The starting design is a nanobody that sits against a tRNA-binding protein using all three CDR loops and part of its framework.

Target sequence: MLSWEDFKKVEMRVGTVLRASAFSEARSPAYKIEIDMGELGILKTSAQITELYNTDDLVGKQVIAVVNFPKKQIANFMSECLILGVLGDDKGVTLLTADKPVKNGSLIG

Starting nanobody: EVQLVESGGGLVQAGESLRLSCAASGSLAGAQFVGWYRQPPGKQREGVAAITLEGTIWYAESVKGRFAISKANAKNTVYLQMNSLRPEDTAVYYCKVVLGLVQYWGQGTQVTVSS

Modelled complex:
Amino acid sequence: MLSWEDFKKVEMRVGTVLRASAFSEARSPAYKIEIDMGELGILKTSAQITELYNTDDLVGKQVIAVVNFPKKQIANFMSECLILGVLGDDKGVTLLTADKPVKNGSLIG
Amino acid sequence: EVQLVESGGGLVQAGESLRLSCAASGSLAGAQFVGWYRQPPGKQREGVAAITLEGTIWYAESVKGRFAISKANAKNTVYLQMNSLRPEDTAVYYCKVVLGLVQYWGQGTQVTVSS
Repeated sequence: MLSWEDFKKVEMRVGTVLRASAFSEARSPAYKIEIDMGELGILKTSAQITELYNTDDLVGKQVIAVVNFPKKQIANFMSECLILGVLGDDKGVTLLTADKPVKNGSLIG
Repeated sequence: EVQLVESGGGLVQAGESLRLSCAASGSLAGAQFVGWYRQPPGKQREGVAAITLEGTIWYAESVKGRFAISKANAKNTVYLQMNSLRPEDTAVYYCKVVLGLVQYWGQGTQVTVSS
């Protein structure tokens, strides 16, 4: 059973994508992404979201990410957050966003 | 609906400076993202500099310390001051603005830096 305390352990925030580029070192198609997370700074991550988005589509988009996982080295890249998406769609992963612009780093509750 | 028009490109010598302008047909106040991108010959478009809604500024590592992005809301214009230009800065430079869920791109301005 999920508790409120368990829910609060997952720190999710809104950020704006500043840069997206091909992650050629990855074993699966993926992008390297830099995200403005406000007071948390600019965070780097990768995401397997190449089916529905090109890199131009991602730049300037607000996304939702978990920001309190331990950092993870992937090849020569340090992943610092996890972008949330809709899984199980035949078309690929669809991203979550705020339906109106919000301050970068805003907490999800 | 917003239209973006870039200007200020041209041919310059290495070490010189250029200032690019991106004039918007509407207000840039409230834009969650304004930025500059460039496409070098034979390469993919890459990010150069951006300003977010809170005024956070990002630069690509290759231009950090040489380029400066700014926004003049009263003039609905985004600028890119490019100092100490190098031949590898040669590209078509594009302005991008995001307002809400809508993305706007300019048509680009050519910058050529000769050695």

Residues are numbered sequentially along each chain, not by an antibody scheme. Structures and outcomes alike come from a prediction model, so real binding may behave differently.

In CDR1, Phe33 rests on the target's Val59 and Gly60. CDR2 and the adjoining Trp58 cover the target's Leu18, Asp36 and Asn104. CDR3's Lys96 and Gln103 hydrogen-bond to the target backbone, while framework Arg45 forms a salt bridge with the target's Asp56. Each mutant is built from, and compared with, the best design so far, called the reference.

## Positions 56, 100 and 103

What happens when T56D, G100L and Q103H arrive together? The mutant is predicted to impair binding severely. Thr56 in CDR2 rests on the target's Asp36, so an aspartate there may be repelled. In CDR3, Gly100 grazes the target's Pro101 and Gln103 bonds to its Asp57 backbone. No reliable binding pose emerges, and no single edit can be blamed.

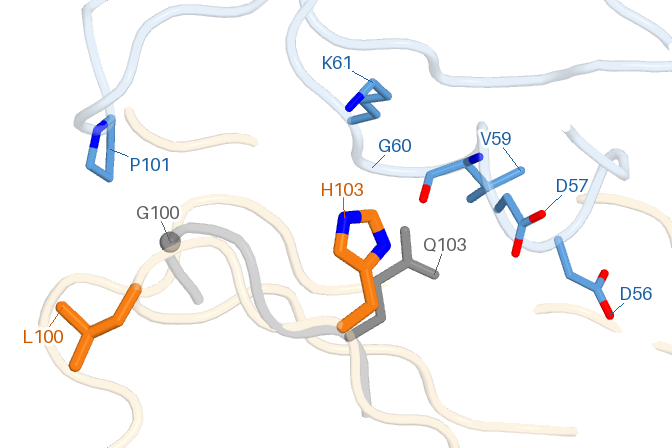
Q103H and G100L near the target's Asp57 and Pro101, with old side chains gray, new ones orange and target residues blue. Here and below, any dashes link polar atoms that lie close in one sampled model; the description keeps to bonds found in a majority of the models.

## Position 32

Does Q32E, which adds a charge to CDR1, make a difference? It is expected to help, and becomes the reference. Glu32 gives up glutamine's hydrogen bond to the target's Gly60 backbone but stays against Pro101. The binder's Leu101 gains contact with the target's Asp99 and Pro101, and Arg45 with Asp56, so the benefit may be indirect.

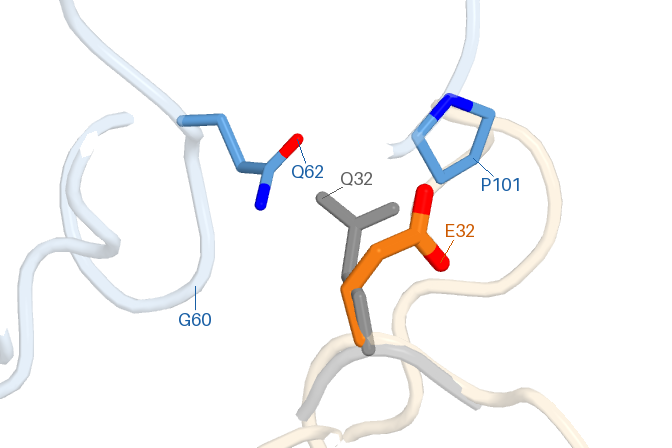
Q32E beside the target's Gly60, Gln62 and Pro101.

## Positions 28 and 101

How does the pair L28I and L101H fare? It outperforms the reference in silico, and both edits are kept. Position 28 in CDR1 has no lasting contact either way. In CDR3, Leu101 only leans on the target's Asp99, Lys100 and Pro101, whereas histidine keeps Pro101 and hydrogen-bonds to the backbone of Ala98 and Asp99. Pairing with exposed backbone is a plausible, though not isolated, source of the gain.

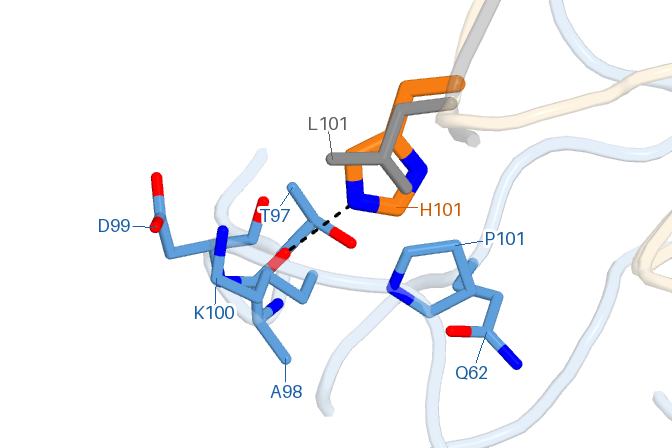
L101H beside the target's Ala98, Asp99 and Pro101.

## Positions 54, 56 and 102

What should we expect from E54D, T56F and V102K? Together they are predicted to improve binding, and all enter the reference. In CDR2, the shorter Asp54 escapes glutamate's close approach to the target's like-charged Asp36, touches Lys103 and retains a bond to the Asn104 backbone. Phe56 reaches beyond the target's Asp36 to hydrophobic Leu18 and Ile42. Either edit could contribute, while CDR3 position 102 holds no stable contact before or after.

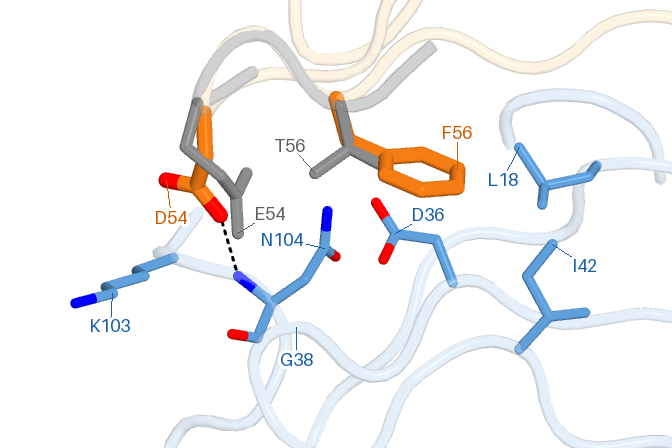
E54D and T56F among the target's Leu18, Asp36, Ile42 and Asn104.

## Position 54

And if D54S removes that charge altogether? The edit is expected to hurt badly. Asp54 lies against the target's Lys103 and bonds to the Asn104 backbone, but with serine the model cannot place the nanobody with confidence. An acid seems to suit this spot, perhaps because of the neighboring lysine.

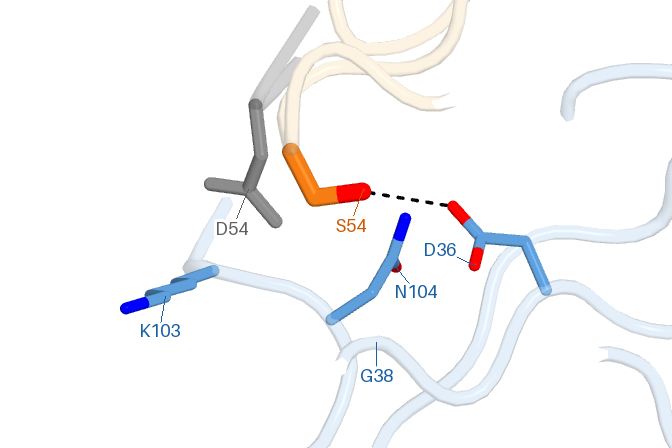
D54S near the target's Lys103 and Asn104.

## Position 57

Does I57T matter in CDR2? Predicted binding is essentially unchanged, so the reference stands. Neither isoleucine nor threonine consistently touches the target, which probably explains the indifference.

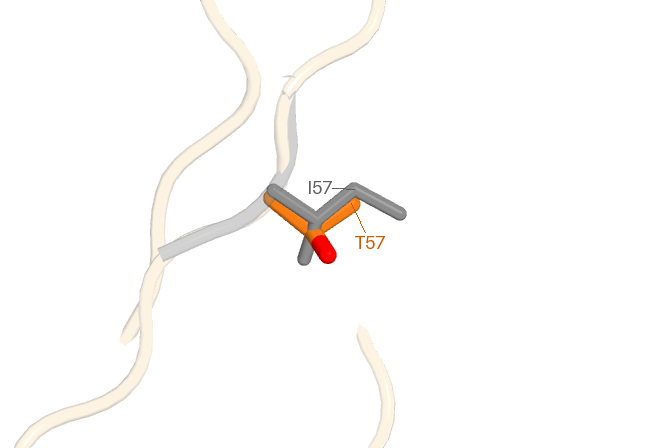
I57T, with no target residue close enough to be drawn.

## Positions 33, 56 and 57

Where do F33L, F56A and I57T lead? This mutant is predicted to improve binding and becomes the reference. Leu33 keeps phenylalanine's contacts with the target's Val59 and Gly60 and adds Leu18, a natural hydrophobic partner. Ala56 lets go of the target's Leu18 and Ile42, retaining Asp36, and Thr57 just brushes Leu18. The binder's Asp54 gains a bond to the target's Asn104, though it nears Asp36, and His101 reaches the target's Gln62. Since I57T was neutral alone, the other two edits are the likelier contributors.

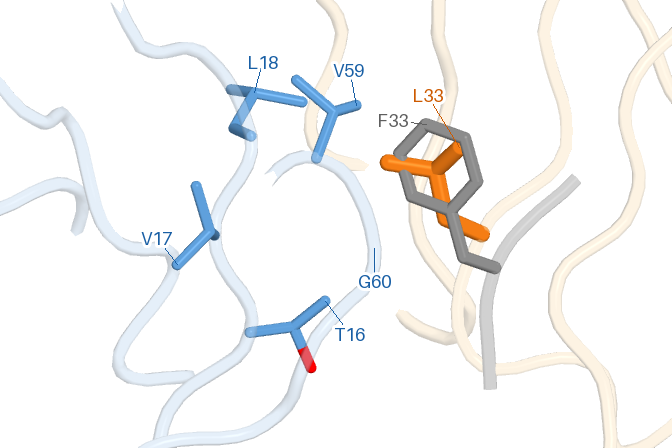
F33L beside the target's Leu18, Val59 and Gly60.

## Position 101

What does the longer side chain of H101R do? It underperforms by a wide margin in silico. Arginine keeps histidine's contacts with the target's Gln62, Pro101 and Ala98 backbone, and adds hydrogen bonds to Gln62 and the Lys100 backbone. The binder's Glu32 does lose the target's Gln62, but the contacts hardly explain such a drop. More bonds need not mean a better design.

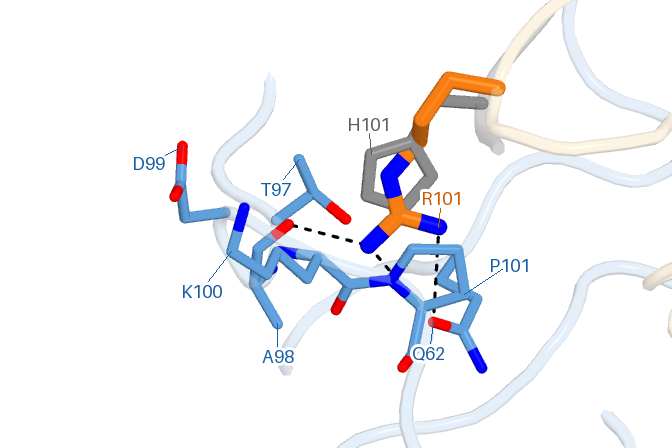
H101R near the target's Gln62, Ala98, Lys100 and Pro101.

## Positions 33, 50 and 58

How about L33A with A50F and W58Y? The combination is expected to hurt greatly. Ala33 retains only the target's Gly60, while Phe50 in CDR2, where alanine scarcely reached Leu18, now covers Leu18 and Val59. Tyr58 stays on the target's Leu18, exchanges Arg19 for Ile42 and bonds to Asp36, which the binder's Thr52 releases. The new contacts apparently cannot replace the old ones.

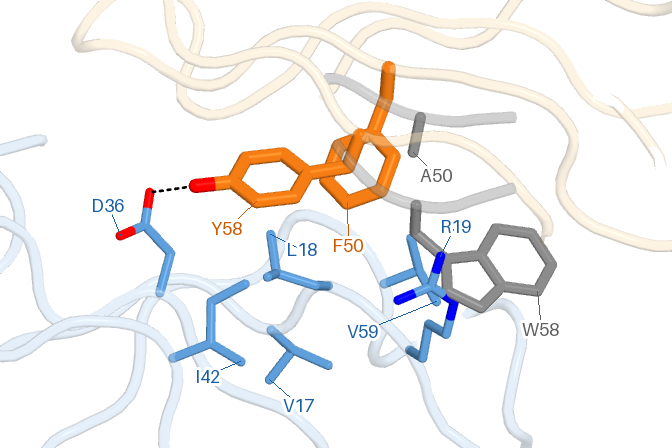
W58Y and A50F near the target's Leu18, Arg19, Asp36 and Val59.

## Positions 100 and 101

What follows from enlarging CDR3 with G100L and H101W? Binding is predicted to be sharply impaired. Gly100 and His101 both border the target's Pro101, with the histidine bonded to the Ala98 backbone, and the mutant has no dependable pose. Crowding or the loss of glycine's flexibility might be responsible.

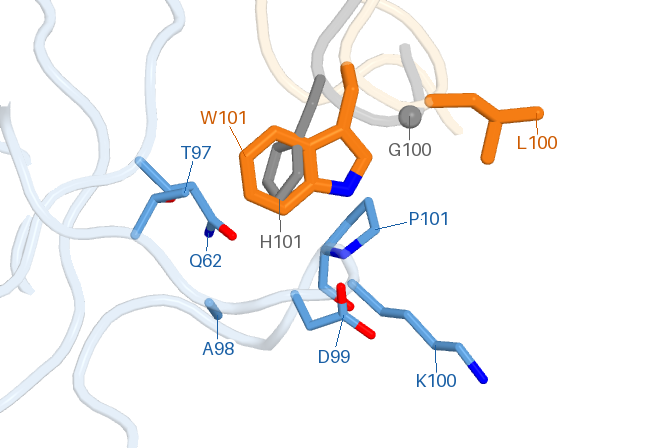
H101W and G100L near the target's Ala98 and Pro101.

## Positions 57 and 58

What is the effect of T57R with W58L? The pair falls far below the reference in silico, and its placement is uncertain. Thr57 is only marginally in contact, whereas Trp58 spreads over the target's Leu18 and Arg19. Leucine may cover too little, or the new arginine may be repelled by that Arg19.

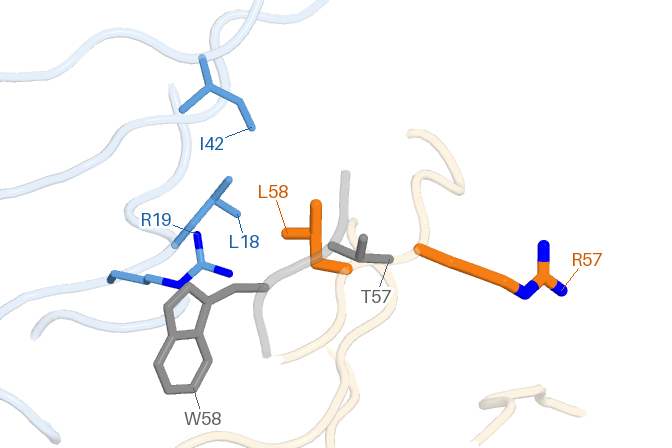
W58L and T57R near the target's Leu18, Arg19 and Ile42.

## Positions 52, 57 and 58

How does CDR2 respond to T52I, T57A and W58F? These edits are expected to hurt substantially. Ile52 touches the target's Leu18 and Asp36 but lacks the hydroxyl with which threonine bonds to Asp36. Ala57 loses a faint contact, and Phe58 keeps the target's Leu18 but trades Arg19 for Ile42. The binder's Asp54 also loses its bond to the target's Asn104, so weakened polar pairing is one possible cause.

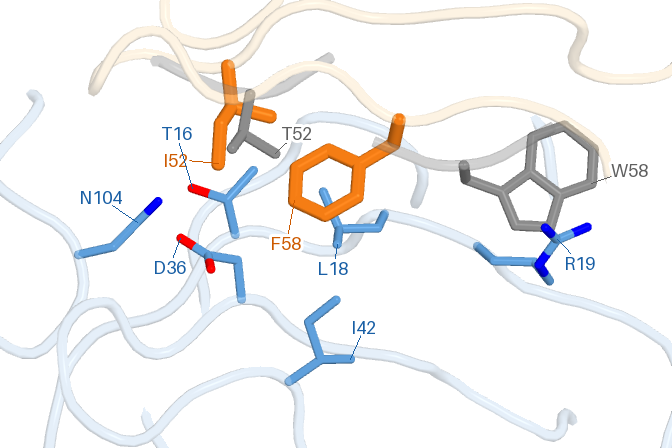
T52I and W58F near the target's Leu18, Arg19, Asp36 and Ile42.

## Positions 56 and 100

What comes of A56G and G100R? The mutant underperforms heavily in silico. Gly56 loses alanine's contact with the target's Asp36, and Arg100, like glycine, only skims Pro101. The binder's Leu33 and His101 slip off the target's Leu18 and Gln62, respectively, suggesting that the fit shifts more widely.

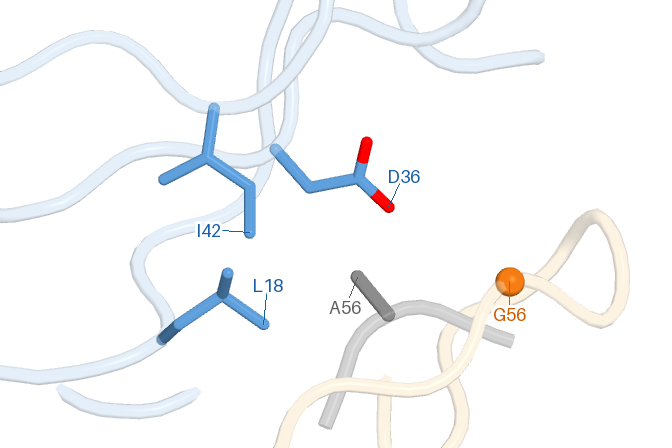
A56G near the target's Leu18, Asp36 and Ile42.

## A ring at position 32

What does E32H do in CDR1? It is predicted to impair binding markedly. Glu32 lies against the target's Gln62 and Pro101, while histidine yields no trustworthy pose. A rigid ring may fit poorly where a flexible chain sits.

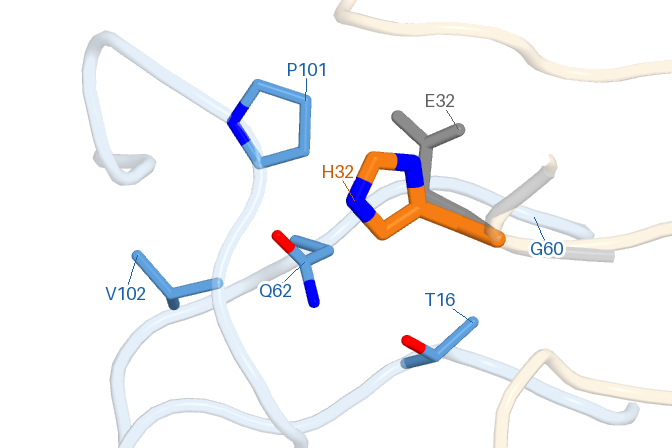
E32H near the target's Gly60, Gln62 and Pro101.

## A shorter acid at position 32

Then what about E32D, which keeps the charge? It is expected to hurt considerably, again leaving the pose unresolved. Aspartate is one carbon shorter and may not reach the target's Gln62 and Pro101 as glutamate does. Charge alone seems insufficient.

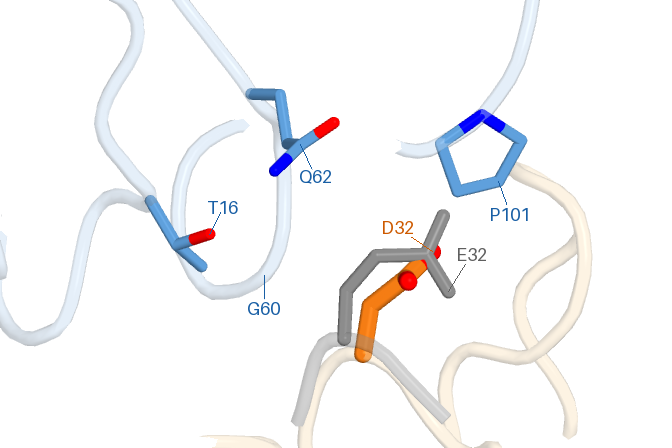
E32D near the target's Gly60, Gln62 and Pro101.

## Positions 32, 33 and 101

What if E32Q, L33F and H101L restore three starting residues? The mutant greatly underperforms in silico, with no convincing pose. The edits replace side chains that engage the target's Leu18, Gln62, Pro101 and Ala98 backbone. These same three residues allowed a pose in the starting design, so their effect appears to depend on the rest of the nanobody.

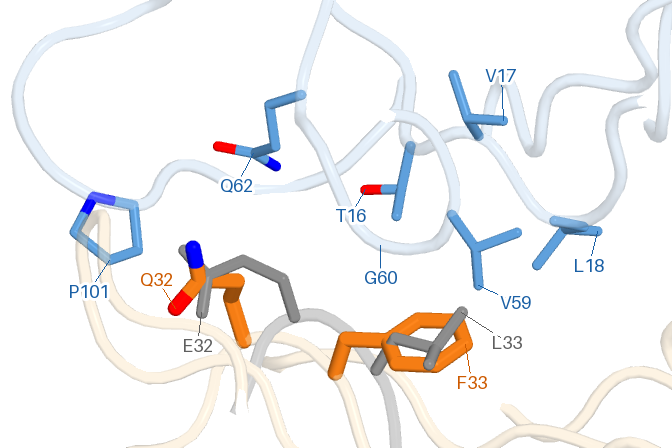
L33F and E32Q near the target's Leu18, Val59, Gln62 and Pro101.

## What the target wants

The best design overall carries L28I, Q32E, F33L, E54D, T56A, I57T, L101H and V102K. It far outperforms the start in silico, and its interface is modelled with confidence.

Final nanobody: EVQLVESGGGLVQAGESLRLSCAASGSIAGAELVGWYRQPPGKQREGVAAITLDGATWYAESVKGRFAISKANAKNTVYLQMNSLRPEDTAVYYCKVVLGHKQYWGQGTQVTVSS

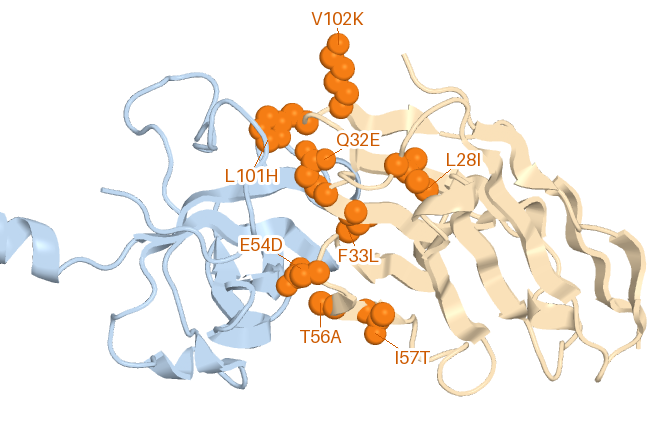
The final complex, with the target pale blue, the binder pale orange and side chains that differ from the start as orange spheres.

The predictions favor hydrophobic cover for the target's Leu18 and Val59, supplied by the binder's Leu33, with Trp58 spanning Leu18 and Arg19. Around the target's Asp36 and Asn104, they favor a hydroxyl at binder position 52, an acid at 54 and a small side chain such as alanine at 56. Near the target's Gln62 and Pro101, they favor the length and charge of Glu32, alongside a compact His101 that bonds to the Ala98 backbone. The binder's Arg45, Lys96 and Gln103 remain polar anchors on the target's Asp56, Asp57 and Val59, although none is tested alone.

The predictions argue against histidine or aspartate at binder position 32, serine at 54 and arginine at 101. Replacing Trp58 or enlarging Gly100 also looks risky, though those edits appear only in combinations. Throughout, side chains of suitable size and chemistry seem to matter more than additional contacts.